Scientist: The target is a bacterial putative restriction endonuclease domain-containing protein, possibly just one domain of it: MVISQSEYYISPQEYLEGEKVSDIKHEYIDGQVYAMAGASDAHVTVVGNVFILLRNHLRGSGCRVYMADMKAQIDVINRYFYPDVMVTCDTRDRESEYFKSYPCLIIEVLSESTEGFDRGKKFASYRHLESLQEYVLISPDRMSVECFRRNDQGQWVLYPYEQEQEVHLASVDFRCAIAEIYEDVLS

The starting design is a 67-residue minibinder: RRAEIRSLRRKIEYHRERFERDARAIAEAARRGEISEEEARERYERAVVFFEFVQDRLEYKLELAEQ

Predicted complex (target, then binder):
């Protein structure tokens, strides 16, 4: 039995207001908030490496790169997530201060607690974003980068990258040796 | 201003009472075997997250109103 469905619903407005004053971050799924756990050294280092690489690559391009603290809004299904790294090149996102609605690239760095969700339901949620061209999963404990790239038919094709390979993120015309993503991570 | 403060305090008390009621209901359901202890833990944790989120927002608004 559902214990009073109406009692456990937080509106999107209430969520956004509450996030401004909360001591921790929460992701939001249609009325429900989910507290986020802290990240490991390896996780944070991978996020930082990827952010620097993309920020340098996209400097002057009109695209903005965000890490950790910027929300992705999936309005059609009433979701807010905090991607580890997010790129948006859409000028409409410059009008929003606390979330972005039109990312072309989302990168999640995996953890044991979130991997199943990141691969399944979170990816399914992100696929509702018509702007999204690539969804990337990065393992912090071994050289593994999995890029799911949307083609012209709306299909999501997997391009895996492993040790000694060059990572290609076509959505932003970016390439790097996979080792650059793992600088100071696997030692 | 005074009316807003009273309203916020009532909401804070309401949600505290709601959380306590919900926590007891979860524990009782587990005791009766209607849900597993693992499910009860998950529901309790979710109730705590919801309660703390709502209360933090209300207490912040109350602090602003009392300034």
């Amino acid at each position: 039995m559902v214990i009073s469905q109406s009692e456990y619903y937080i509106s999107p407005q209430e969520y956004l207001e509450g996030e401004k004053v909360s001591d921790i971050k929460h992701e939001y799924i249609d009325g429900q908030v989910y507290a986020m756990a802290g990240a490991s050294d390896a996780h944070v280092t991978v996020v930082g490496n990827v952010f620097i690489l993309l920020r340098n690559h996209l400097r002057g391009s009109g695209c903005r790169v965000y890490m950790a603290d910027m929300k992705a809004q999936i309005d059609v299904i009433n979701r807010y997530f905090y991607p580890d790294v997010m790129v948006t090149c859409d000028t409409r996102d410059r009008e929003s201060e606390y979330f972005k609605s039109y990312p072309c690239l989302i990168i999640e760095v995996l953890s044991e607690s979130t991997e199943g969700f990141d691969r399944g339901k979170k990816f399914a949620s992100y696929r509702h974003l018509e702007s999204l061209q690539e969804y990337v999963l990065i393992s912090p404990d071994r050289m593994s980068v999995e890029c799911f790239r949307r083609n012209d038919q709306g299909q999501w094709v997997l391009y895996p990258y492993e040790q000694e390979q060059e990572v290609h993120l076509a959505s932003v015309d970016f390439r790097c040796a996979i080792a650059e993503i793992y600088e100071d991570v696997l030692s | 201003r005074r009316a807003e403060i009273r309203s916020l305090r009532r909401k804070i008390e309401y949600h505290r009472e709601r959380f306590e009621r919900d926590a007891r209901a979860i524990a009782e359901a587990a005791r009766r075997g209607e849900i597993s202890e693992e499910e009860a833990r998950e529901r309790y944790e979710r109730a705590v997250v919801f309660f703390e989120f709502v209360q933090d927002r209300l207490e912040y608004k109350l602090e602003l109103a009392e300034q």

How does it sit?

Colleague: Every structure and binding effect here is predicted, not measured. The binder's second helix supplies most contacts, with Phe53 nestled among target residues including Ile10, Tyr15 and Val33. Its first helix meets target Glu7 and Tyr8.

Scientist: What do Asp22His and Phe50Leu do to the binder?

Colleague: Asp22 hydrogen-bonds to target Tyr8, and Phe50 rests against target Tyr8 and Ile10. The predicted effect is negative. No reliable pose emerges, and either replacement could disturb the fit around Tyr8.

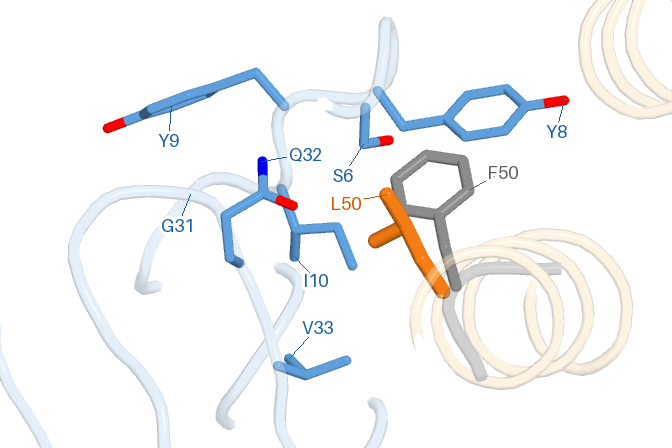
Phe50Leu near target Tyr8 and Ile10, with the old side chain gray, the new one orange and target residues blue. Only one of the repeated predictions is pictured each time, with dashes for its possible hydrogen bonds; the text follows the consensus of the predictions, so the two can differ.

Scientist: And Phe53Gln?

Colleague: Phe53 touches target Ile10, Tyr15, Gly18, Glu19, His26 and Val33. The replacement is computed to be unfavorable. Its placement is uncertain, but a polar amide probably substitutes poorly for a ring in this largely nonpolar pocket.

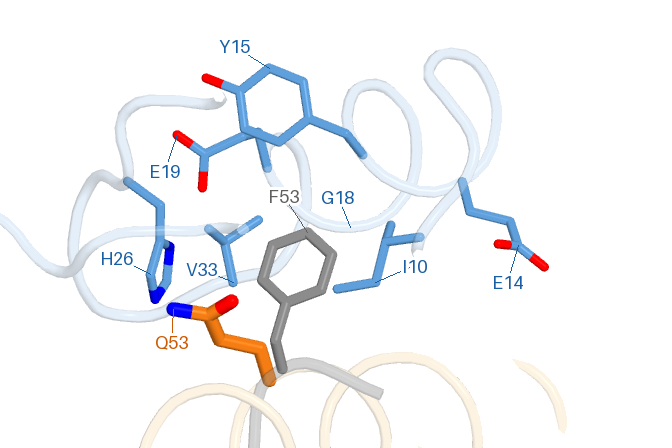
Phe53Gln overlaid on the earlier pose, near target Ile10, Tyr15 and Val33.

Scientist: What about Arg18Met, in the first helix?

Colleague: Arg18 forms a salt bridge with target Glu7, hydrogen-bonds to its backbone and touches neighboring Tyr8. Here the predicted effect is negative, with no dependable pose. Methionine cannot make those polar links, which may matter in this starting design.

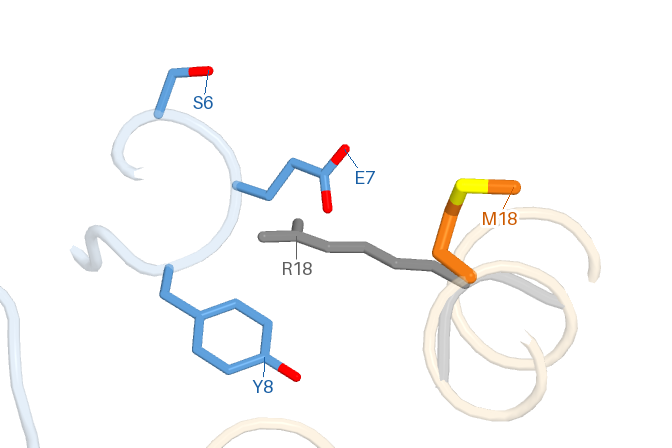
Arg18Met overlaid on the earlier pose, beside target Glu7 and Tyr8.

Scientist: Suppose Arg18Lys comes with Tyr60Lys?

Colleague: That alters the same Glu7 contact, plus a second-helix ring lying against target Val21. The pair is computed to be unfavorable, and its contacts are unresolved. Keeping a positive charge at position 18 is apparently insufficient in this combination.

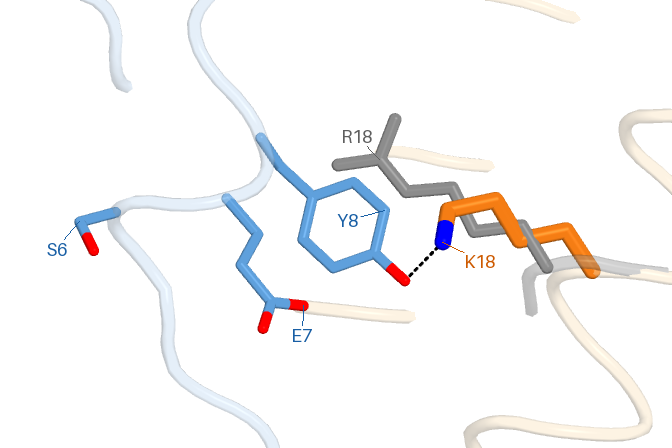
Arg18Lys beside target Glu7 and Tyr8.

Scientist: How does Arg46Glu fare?

Colleague: From the second helix, Arg46 hydrogen-bonds to target Gln32 and the Val33 backbone, and leans on Tyr34. The predicted effect is negative. No trustworthy pose results, though glutamate cannot donate those bonds and may be repelled by this acidic target.

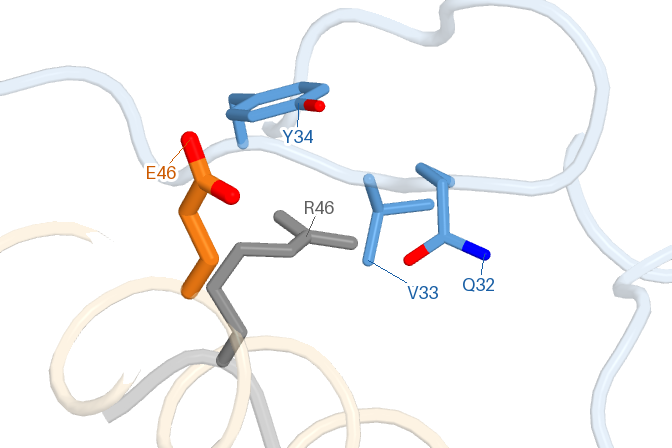
Arg46Glu near target Gln32, Val33 and Tyr34.

Scientist: What of Ala47Pro, Val54Leu and Arg57Lys, all in the second helix?

Colleague: Ala47 grazes target Tyr8, and Val54 touches target Ile10. Arg57 lies along target Glu14, Glu17 and Gly18, forming a salt bridge with Glu17. This candidate is computed to be unfavorable and cannot be placed reliably. Proline may disrupt the helix, but its contribution is not isolated.

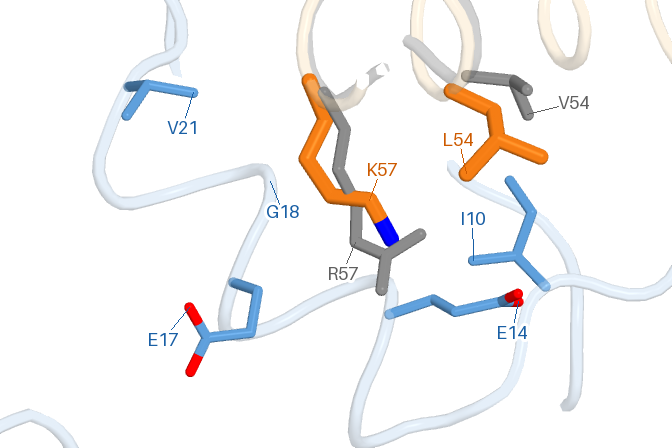
Arg57Lys and Val54Leu near target Ile10, Glu14 and Glu17.

Scientist: And Arg46His, Phe50Trp and Phe53Ala together?

Colleague: The original residues cover the target's strand around Val33, its Tyr8 and Ile10, and the pocket by Tyr15. The predicted effect is negative, without a clear pose. Alanine probably leaves that pocket underfilled, although the other replacements could contribute.

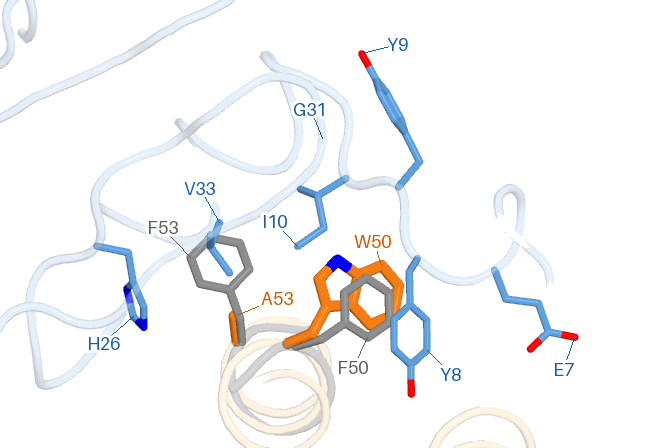
Phe53Ala and Phe50Trp overlaid on the earlier pose, near target Tyr8, Ile10 and Val33.

Scientist: What does Arg46Ile do alone?

Colleague: It removes the arginine that reaches target Gln32, Val33 and Tyr34. This is computed to be unfavorable, so the starting design remains the current lead. The new contacts are uncertain, but isoleucine plausibly lacks the reach and hydrogen bonding that suit this strand.

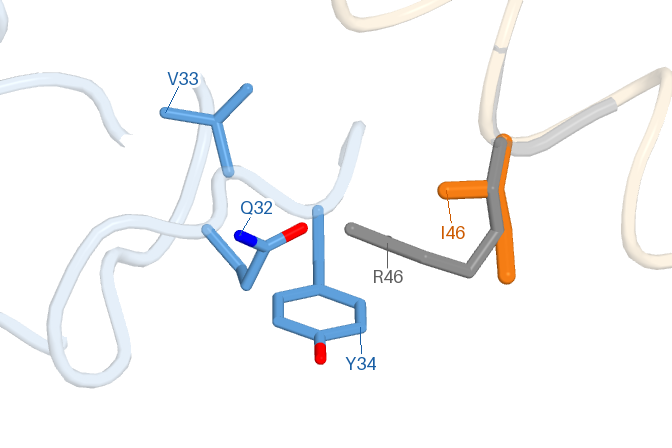
Arg46Ile overlaid on the earlier pose, beside target Gln32, Val33 and Tyr34.

Scientist: How about Asp56Thr?

Colleague: Asp56, in the second helix, only brushes target Val21. The predicted effect is strongly positive, and this candidate becomes the current lead. Thr56 settles against Val21. Elsewhere, binder Arg57 gains a salt bridge with target Glu14, while binder Arg46 loses its hydrogen bond to the target's Val33 backbone. Threonine's methyl group likely suits valine, and removing a negative charge may ease repulsion from the target's acidic helix.

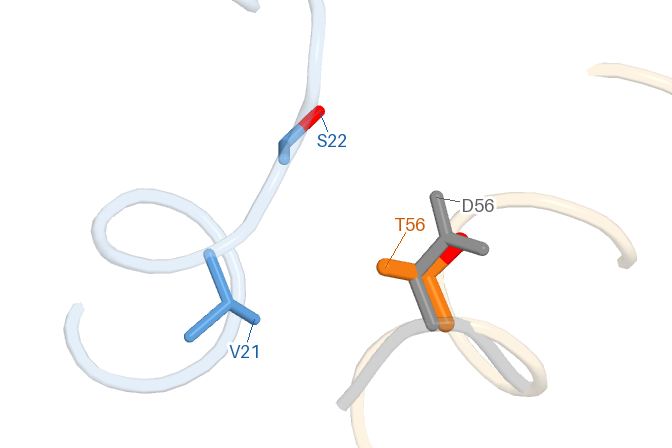
Asp56Thr beside target Val21 and Ser22.

Scientist: On that background, what do Val49Gly and Arg57Phe do?

Colleague: Val49, also in the second helix, contacts target Val33 and Ala35, while Arg57 pairs with target Glu14 and Glu17. The combination is computed to be highly unfavorable, with no credible pose. Glycine removes a packing side chain and may loosen the helix, while phenylalanine cannot form salt bridges. Either could be responsible.

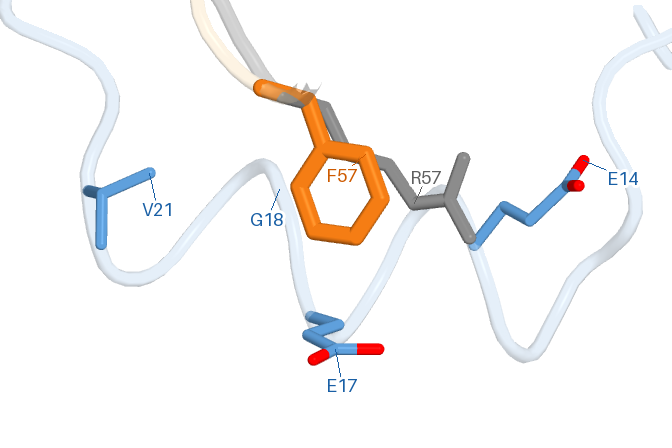
Arg57Phe near target Glu14, Glu17 and Gly18.

Scientist: And Arg57Leu with Lys61Arg?

Colleague: Arg57 holds those same glutamates, while Lys61, a helical turn along, has no steady target contact. The predicted effect is positive, and both replacements join Thr56 in the current lead. Leu57 lies against target Glu14, Glu17 and Gly18, and Arg61 takes over the salt bridges. Binder His15 and Tyr60 gain contacts with target Tyr8 and Glu17 respectively, though binder Asp22 loses its hydrogen bond to Tyr8. The pair may divide the work, with leucine covering the surface by the small glycine and arginine supplying charge, but neither can be credited alone.

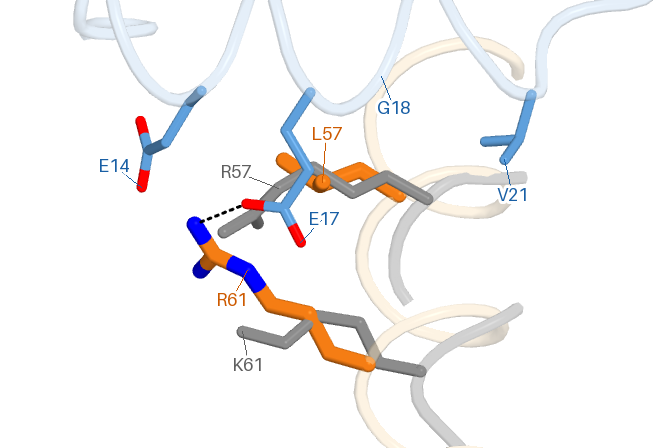
Arg57Leu and Lys61Arg near target Glu14, Glu17 and Gly18.

Scientist: What happens with Gln55Lys, Tyr60His and Glu63Arg?

Colleague: Of these second-helix residues, only Tyr60 consistently touches the target, at Glu17 and Val21. The set is computed to be favorable and is carried into the current lead. His60 keeps just the Val21 contact, and Lys55 and Arg63 find no steady partners, so contacts do not explain the gain. A more positive overall charge may complement the acidic target.

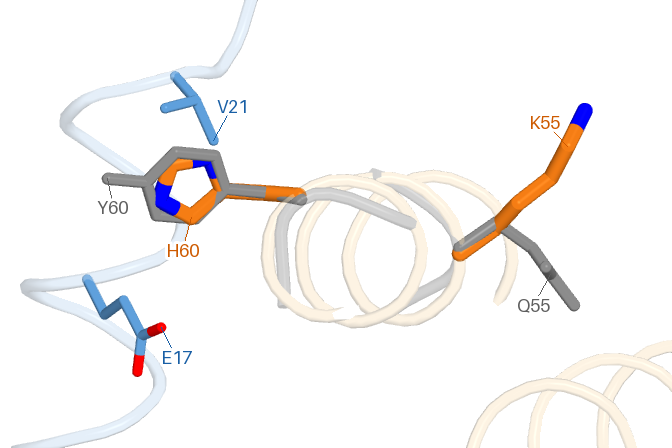
Tyr60His and Gln55Lys, shown with target Glu17 and Val21.

Scientist: What about Tyr14Met with Phe53Met?

Colleague: Binder Tyr14, in the first helix, has no lasting target contact, while Phe53 sits among target Ile10, Tyr15, Gly18, His26 and Val33. The predicted effect is strongly negative. Met53 touches the same residues and Met14 gains no steady partner, but binder Leu57 loses contact with target Gly18. A flexible chain may fill the pocket less snugly than a flat ring, though Tyr14Met could also matter.

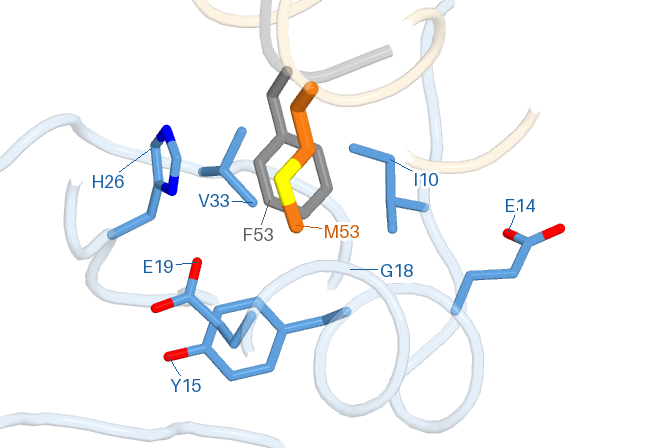
Phe53Met among target Ile10, Tyr15, His26 and Val33.

Scientist: And Glu13Ala, Ala23Ser and Val54Asn?

Colleague: Glu13 and Ala23, in the binder's first helix, lack stable target contacts, and Val54 meets target Ile10. The predicted effect is roughly neutral, so the current lead stays. Asn54 only skims Ile10, and the other two remain unengaged, suggesting that valine's contact contributes little.

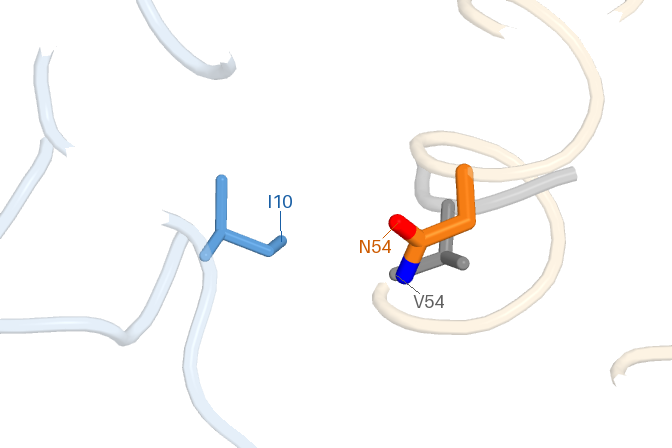
Val54Asn beside target Ile10.

Scientist: How do Phe50Val and Phe53His fare?

Colleague: Phe50 covers target Tyr8 and Ile10, next to the pocket holding Phe53. This candidate is computed to be highly unfavorable. Val50 makes only glancing contacts, and His53 hydrogen-bonds to target Glu19 but loses Ile10. The salt bridge to target Glu7 shifts from binder Arg18 to Arg46, while Arg18 gains a hydrogen bond to the target's Ser6 backbone. The new polar links apparently cannot repay the lost nonpolar packing.

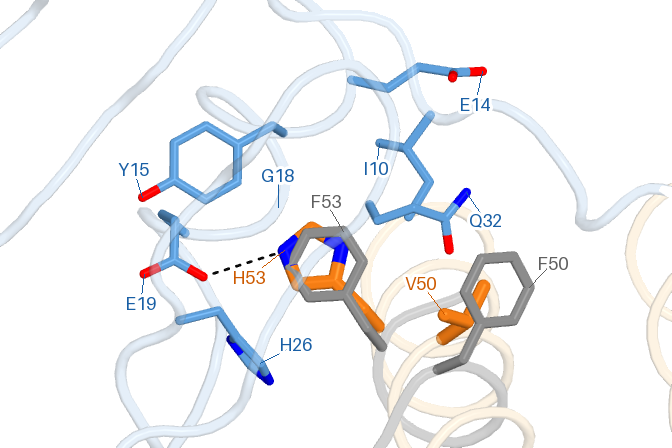
Phe53His and Phe50Val near target Ile10, Tyr15 and Glu19.

Scientist: What does Arg18Gln do?

Colleague: In the current lead, Arg18 holds target Glu7 through packing, a salt bridge and a backbone hydrogen bond. Predicted binding is about unchanged, and the replacement is not kept. Gln18 scarcely reaches Glu7. Since methionine is unfavorable in the starting design, either glutamine is better tolerated or the revised second helix makes this contact less important.

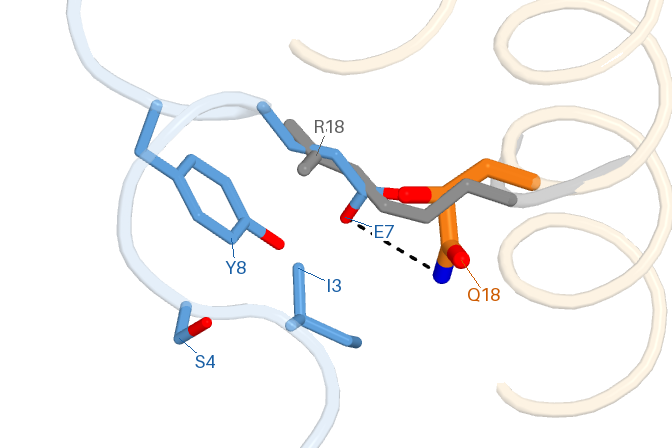
Arg18Gln near target Glu7 and Tyr8.

Scientist: Which design is best overall?

Colleague: The one carrying Gln55Lys, Asp56Thr, Arg57Leu, Tyr60His, Lys61Arg and Glu63Arg. Its predicted binding is far better than the starting design's, and its confidently modelled interface again includes the hydrogen bond from binder Asp22 to target Tyr8.

Its sequence is: RRAEIRSLRRKIEYHRERFERDARAIAEAARRGEISEEEARERYERAVVFFEFVKTLLEHRLRLAEQ

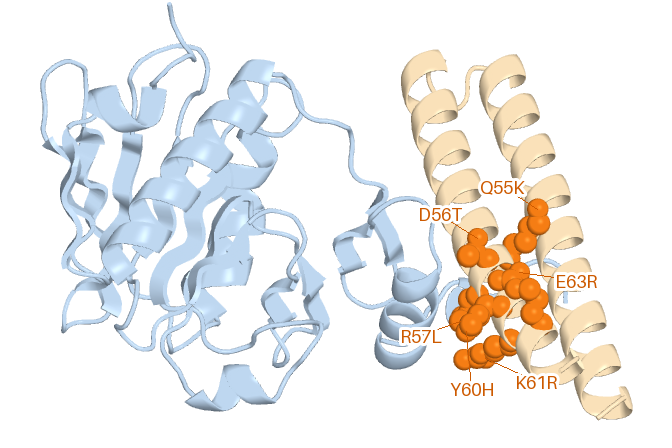
The final complex, with the target pale blue, the binder pale orange and side chains that differ from the start as orange spheres.

Scientist: So what does this target want from a binder?

Colleague: The predictions favor a nonpolar center: binder Phe53 in the pocket by target Tyr15, Phe50 over target Tyr8 and Ile10, and Val49 against target Val33 and Ala35, though the evidence for Phe50 and Val49 comes from combined replacements. They favor arginine at binder position 46, beside target Tyr34, and, most clearly, neutral threonine over aspartate at 56, against target Val21. Leu57 and Arg61 together suit the target's acidic helix, and extra positive charge nearby may help. Binder positions 18 and 54 appear more tolerant in the final design. The predictions discourage smaller, polar or flexible substitutes for the central phenylalanines, acidic residues at 46 or 56, and possibly proline or glycine within the second helix.